Designing a minibinder for a SnoaL-like protein

Our target is a bacterial SnoaL-like domain-containing protein: MSADNAALQELLDKQACQEVLTRYARALDWVDEEALKTVFFPDAEIDYGFFKGSGADFIPVVIELEQGFSRRWHNNGPALIQINGDTAEAESYGMASTVSEQDGQTMTNIFGGRYIDRLERRDDQWGIAKRLYLLDWQRSLAMDAVPGVVPVLPWLDGASPSHPLYRRL

Our starting design is a minibinder of 66 residues: GRRRPEKLGSLRDFADVFRDALRRVARRNGRRAETDPAYAPSIDYLRFLDHAIATGADKLVPMLSV

Structure prediction before any mutation:
């Protein structure tokens, strides 16, 4: 492979890895378990502290938890990625937020953290082979019931894989 | 019984959903969640949640999302 082709392949690999990491956030936010199976290999080593285990075990657990929130939103930034042949190391940062009800109080819960990932290419598909999650900060806030801008901005309700706005990207 | 809430209304609901999901995964793997070391970090977390609920500290403990 020429030097130009090797550089292009590295760029394509970085983009593919970034899209795996982006699909993590999206799969949770749309509660799409099948999409999440494309993110983690079944034998991936997962460590979120409160859960340690395989990708195959993590996926159904986290989907069940996410399903129970009325709203979900992950805002994950671009990853720093180093490609080494069929493996990659990545570090990315994100805010995971949910809306929950507790004792008549609507709460917004925000978890600021980072993801330390090893990715692998297997059968021409990149996926997460090892993930460590580290929490950096957390806040929970009562939501205001003030009707200011809410009626003039559309809300996403009922996020699911069958939602009419969910597109297979 | 098994819980399938449309929405989580309490930390107890969250703990029940997590416990049930963990048990289903363990059974699929031919294991018991409460006794197998493979699930110890999750079982330890569930014990923390149970304690927070029992002591009335549950309002101080957020439901996880990551």

Every structure and every verdict on binding here comes from computation, not measurement.

Let's look at the site. On the target, a helical stretch from Asp57 to Gly68 presents Val61, Glu64 and Leu65. Beside it are loops carrying Phe50 and Phe69, and strands bearing Phe111, Tyr115 and Tyr133. The binder lays its first helix along that helical stretch and brings its second up to Phe50. Its N-terminal loop runs past the target's Gly68, while its C-terminal tail reaches toward the strands. Each mutant is made from the best design so far and compared with it.

1. Swap in L8K and the binder is predicted to end up far weaker. Its Leu8, in the N-terminal loop, rests against the target's Gly68 and Phe69 and makes a backbone hydrogen bond with Gly68. With lysine, no reliable binding position emerges. A charged side chain is presumably a poor partner for that aromatic ring.

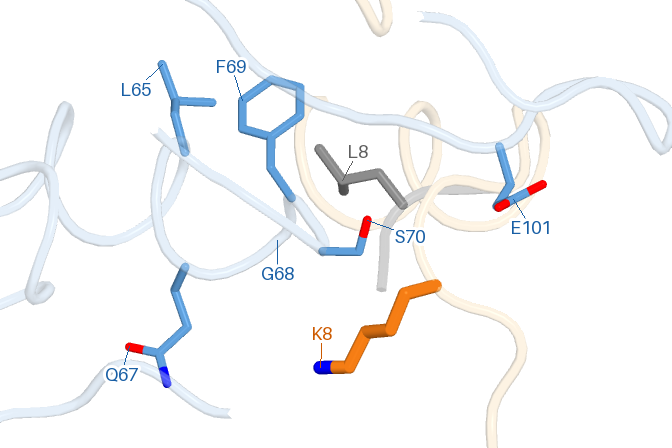
L8K overlaid on the earlier pose near target Gly68 and Phe69, with the old side chain gray, the new one orange and target residues blue. These views use one predicted model apiece and draw its polar contacts as dashes; some don't hold up in repeat predictions, and the text doesn't count them.

2. In the presence of L64A and S65E, predicted binding appears greatly diminished. In the binder's tail, Leu64 touches the target's Phe50 and Phe111, and Ser65 hydrogen-bonds to the target's Glu66. The mutant cannot be placed with confidence. Alanine may give up too much hydrophobic surface, or glutamate may fit badly beside Glu66; we can't separate the two.

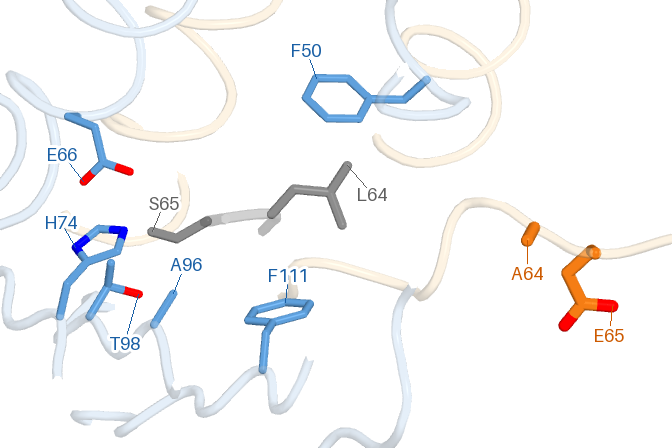
L64A and S65E overlaid on the earlier pose, near target Phe50, Glu66 and Phe111.

3. After M63L, the binder is predicted to bind tighter. This tail position keeps its contact with the target's Phe69 and trades Ser100 for Gln102. The binder's Ser65 now reaches Phe69 too, although its Phe14 loses that contact, and its Val66 shifts from the target's Phe50 to Phe111. The branched, less flexible leucine may seat the tail better. We carry M63L forward.

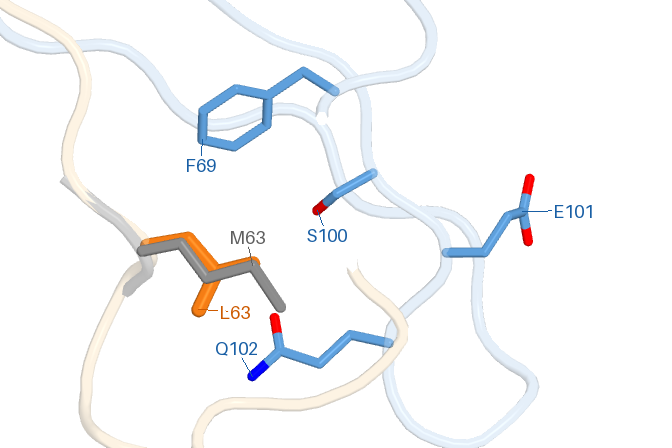
M63L with target Phe69, Ser100 and Gln102.

4. Carrying G9S and L64P, the binder forms a modelled interaction far weaker than that of the best design so far. Its loop residue Gly9 has a backbone hydrogen bond with the target's Asp103, which serine only grazes. Proline at 64 keeps the target's Phe50 but loses Phe111, as does the binder's Pro62. Both changes restrict the backbone, and either could be responsible.

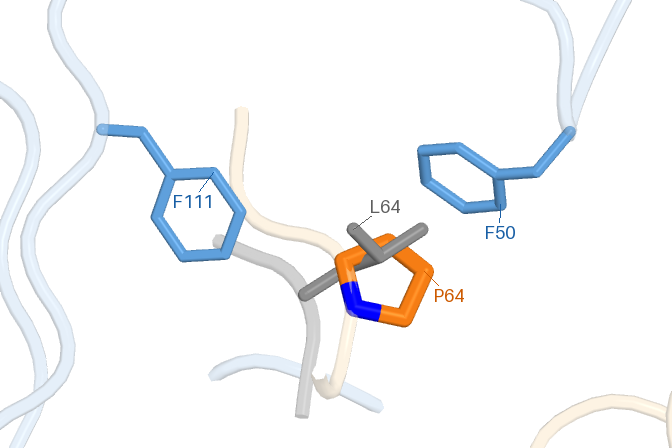
L64P with target Phe50 and Phe111.

5. Swap in R24Q and the binder is expected to bind about as well as before. Arg24, on its first helix, forms a salt bridge with the target's Glu64, whereas glutamine finds no lasting partner. That bridge seems to add little, perhaps because water competes for it. We keep arginine.

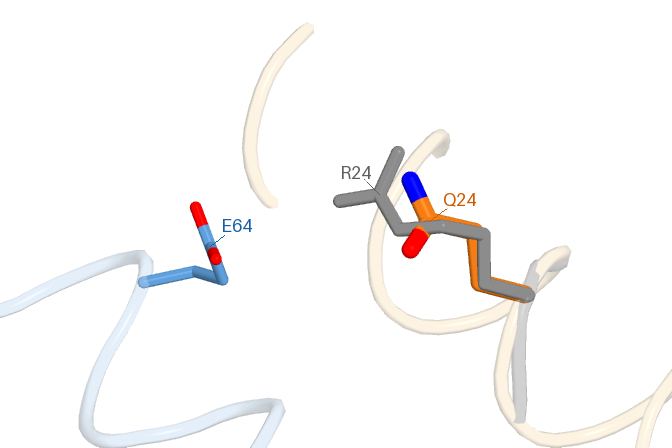
R24Q with target Glu64.

6. In the presence of L8R, modelled binding appears sharply diminished. The binder's Leu8 again gives up its place against the target's Gly68 and Phe69, and the prediction settles on no dependable arrangement. Taken with lysine, this suggests that the spot tolerates positive charge badly.

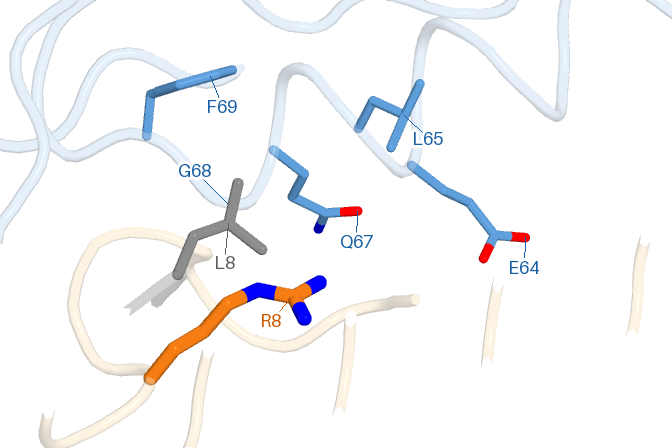
L8R overlaid on the earlier pose, near target Leu65, Gly68 and Phe69.

7. After L60D, the binder is predicted to bind as before. Position 60 is in the tail, but neither leucine nor aspartate makes steady contact with the target, which probably explains why a new charge passes unnoticed. Leucine stays.

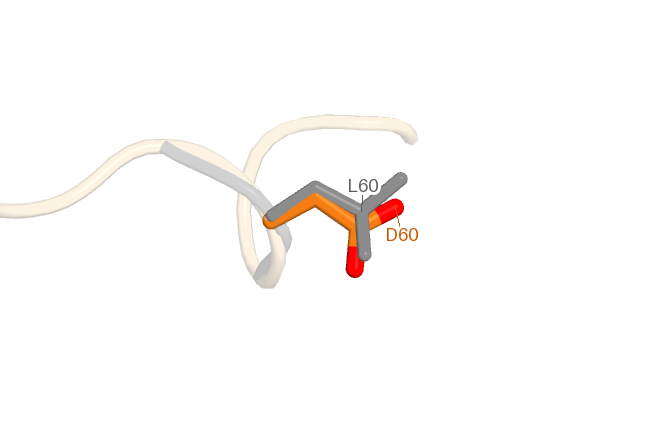
L60D, with no target residue near enough to draw.

8. Carrying E6T, the binder is predicted to interact far more weakly than the best design so far. Glu6, in its N-terminal loop, only brushes the target's Gln67 and Gly68, yet the threonine mutant has no trustworthy placement. The contacts don't explain this.

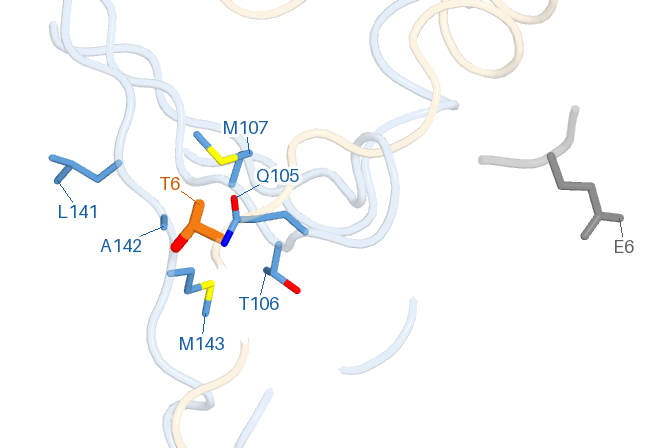
E6T overlaid on the earlier pose, near target Gln105, Met107 and Leu141.

9. Swap in L8S and V61Q and we get a weaker binder in the prediction. The small serine loses leucine's contacts with the target's Gly68 and Phe69, backbone bond included, and merely skims Glu101. The binder's Gly9 also lets go of the target's Asp103. Tail position 61 hardly meets the target's Gln102 with either side chain, so I suspect the serine, though it isn't tested alone.

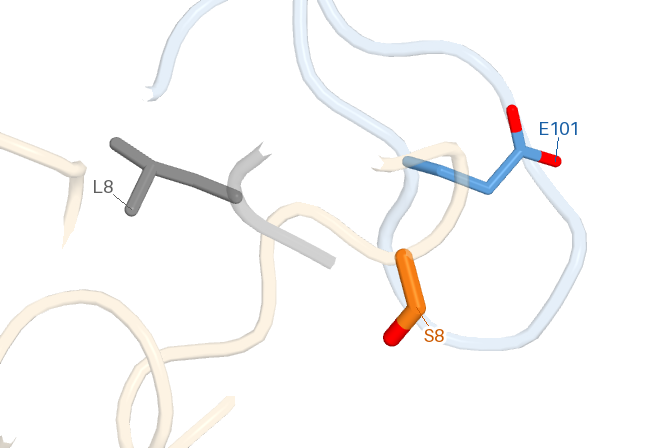
L8S near target Glu101, with the old binder overlaid on the new pose.

10. In the presence of V25I, computed binding appears much diminished. Val25, on the binder's first helix, sits against the target's Asp57, and with isoleucine the complex becomes too uncertain to read. Isoleucine is only one carbon larger, and the contacts offer no clear reason for so large an effect.

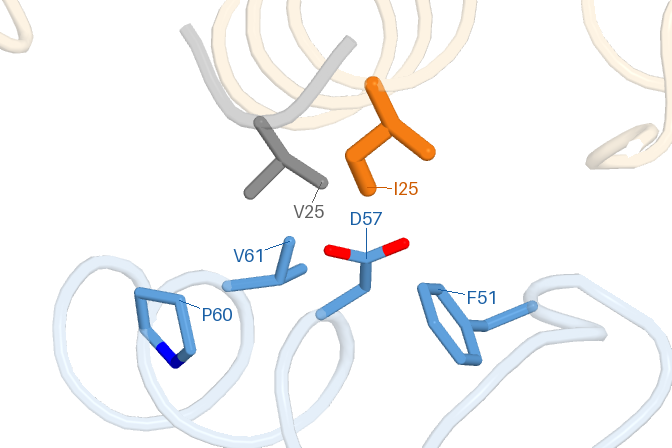
V25I with target Phe51, Asp57, Pro60 and Val61.

11. After F14Y, the binder is expected to bind far more loosely. Phe14, on its first helix, leans on the target's Leu65, and the tyrosine version finds no convincing fit. The added hydroxyl may be hard to accommodate in these greasy surroundings.

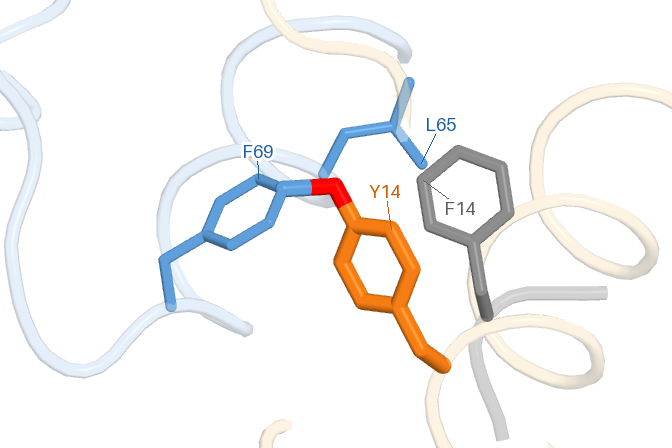
F14Y with target Leu65 and Phe69.

12. Carrying F14H and L64F, the binder forms a predicted interaction much weaker than that of the best design so far. Histidine makes only glancing contact with the target's Leu65 and Phe69, while phenylalanine at 64 still meets Phe50 and Phe111. The binder's Leu8 also loses the target's Phe69, and its Gly9 loses the bond to Asp103. A more polar ring at 14 is a plausible culprit, echoing tyrosine, but extra bulk at 64 could contribute.

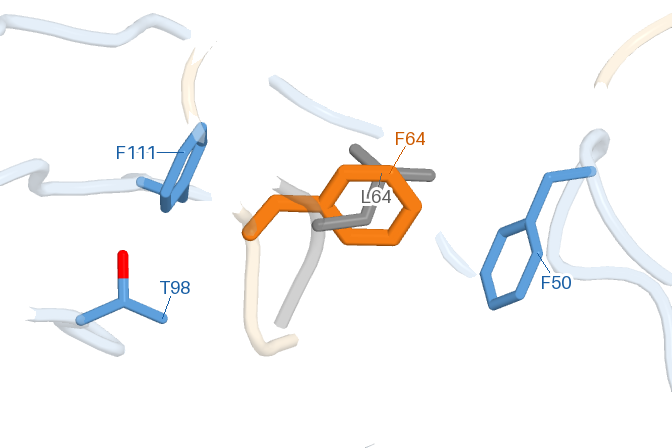
L64F with target Phe50, Thr98 and Phe111.

13. Swap in S10N and R28Q and the modelled binder ends up far weaker. Its loop residue Ser10 lies at the fringe of the target's Glu101 and Asp103, and Arg28, on the first helix, by now just grazes the target's Pro60. The mutant has no well-defined position on the target, and such light contacts don't tell us why.

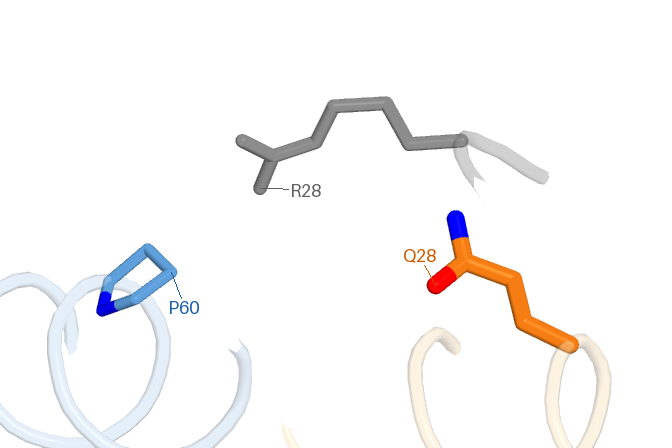
R28Q overlaid on the earlier pose, near target Pro60.

14. In the presence of I43L, predicted binding appears unaffected. Neither side chain at this position on the second helix holds a contact with the target, and the two are chemically alike. The binder's Val25 picks up the target's Pro60, to no evident benefit. We keep isoleucine.

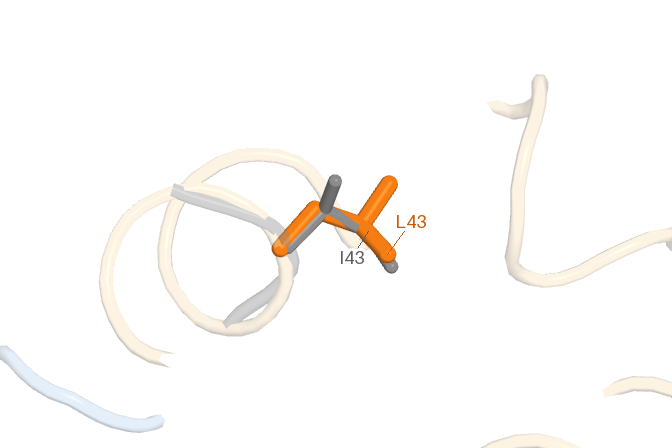
I43L, with no target residue within drawing range.

15. After S10L, the binder is predicted to bind much more loosely. Its Ser10 has only fleeting contact with the target's Glu101 and Asp103, yet leucine leaves the docking unresolved. With asparagine also present in a mutant modelled as much weaker, this loop position may need to stay small, though the contacts alone don't show that.

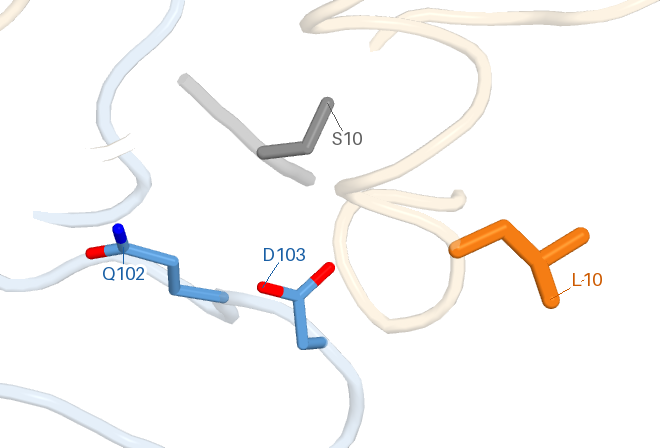
S10L overlaid on the earlier pose, near target Gln102 and Asp103.

16. Carrying L8Y and R32S, the binder forms a computed interaction stronger than that of the best design so far. Tyrosine keeps leucine's contacts with the target's Gly68 and Phe69, backbone bond included. It also lies against the target's Leu65 and hydrogen-bonds to that residue's backbone. The binder's Phe14 regains the target's Phe69, and its Pro62 gains Asn109. Loop position 32 stays clear of the target throughout, so the large, uncharged ring is the likelier cause, though it isn't isolated. Both changes go forward.

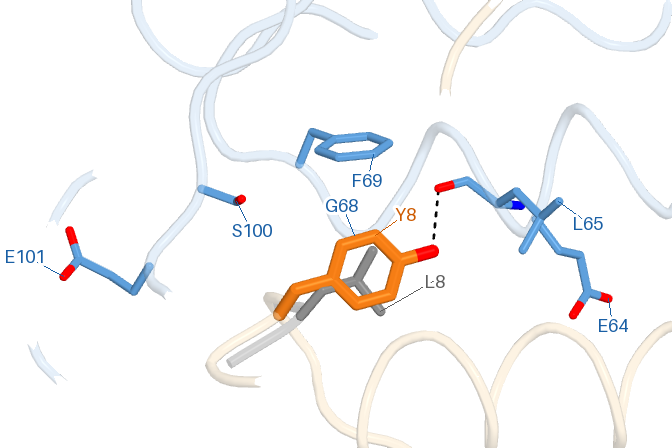
L8Y with target Leu65, Gly68 and Phe69.

17. Swap in F18L and L22E, both on the first helix, and the binder is expected to be weaker. Its Phe18 spans the target's Phe50, Val61 and Leu65, but leucine reaches only Leu65. At 22, leucine skirts the target's Phe51 and Val61, whereas glutamate presses against Phe51. Less hydrophobic cover and a charge beside an aromatic ring could both be costly.

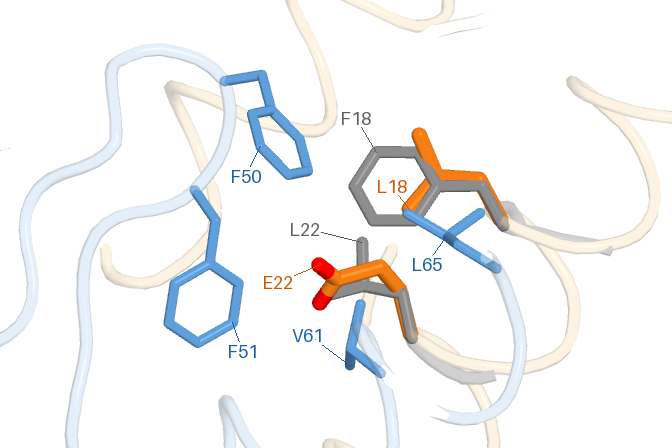
F18L and L22E with target Phe50, Phe51, Val61 and Leu65.

18. In the presence of R4M and L64M, modelled binding appears unchanged. The binder's N-terminal Arg4 loses its salt bridge to the target's Glu64, so a bridge to that residue again looks dispensable. Methionine at 64 keeps the target's Phe50 and Phe111, as we might expect of a hydrophobic side chain close to leucine in size. Neither change is kept.

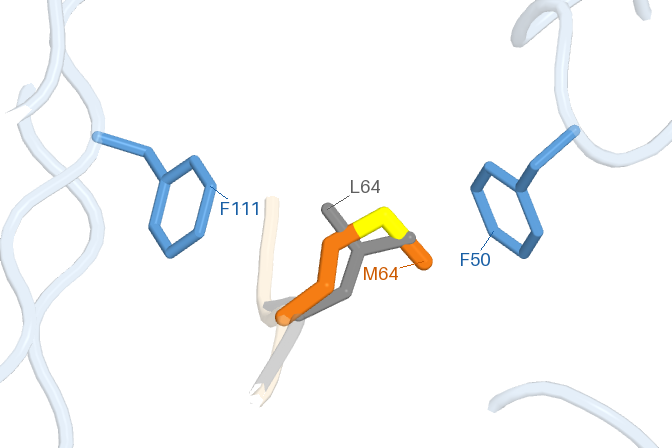
L64M with target Phe50 and Phe111.

19. After V25I and S65D, the binder is expected to bind as before. Isoleucine keeps the target's Asp57 and Val61 and exchanges Pro60 for Phe51. Aspartate replaces serine's hydrogen bond to the target's Glu66 with an awkward meeting of like charges, but it stays against Phe69, touches Thr98 and hydrogen-bonds to His74, which may compensate. Notice that V25I, so damaging earlier, is tolerated here, perhaps thanks to its partner change or the newer background. We keep neither.

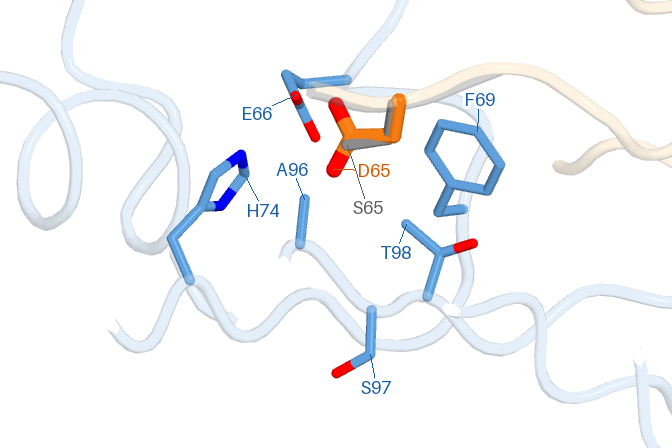
S65D with target Glu66, Phe69, His74 and Thr98.

The best design overall is mutant 16, which combines M63L, L8Y and R32S. Its modelled interface is confident, and it is predicted to bind far better than the start.

Here is its sequence: GRRRPEKYGSLRDFADVFRDALRRVARRNGRSAETDPAYAPSIDYLRFLDHAIATGADKLVPLLSV

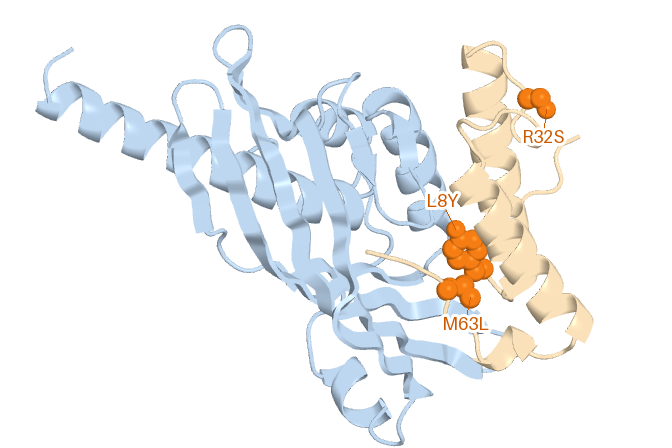
The final complex, with the target pale blue, the binder pale orange and the side chains that differ from the start as orange spheres.

So what does this target want? The predictions favor hydrophobic cover over its Phe50, Val61, Leu65, Phe69 and Phe111. On the binder, that means a large uncharged side chain at 8, best a tyrosine that also bonds to the target's backbone, and phenylalanines at 14 and 18. In the tail, they favor leucine at 63 and leucine or methionine at 64. The binder's Val66 also reaches the target's Tyr24, Tyr115 and Tyr133, though it is never varied.

The predictions argue against positive charge at binder position 8 and more polar rings at 14. Less certainly, since these come from paired changes, they disfavor small residues at 8 or 64, and proline or phenylalanine at 64. Glu6, Gly9 and Ser10 in the binder's loop are safest left alone, and isoleucine at 25 depends on context. Salt bridges to the target's Glu64 seem individually expendable, and binder positions 43 and 60 tolerate the changes tried.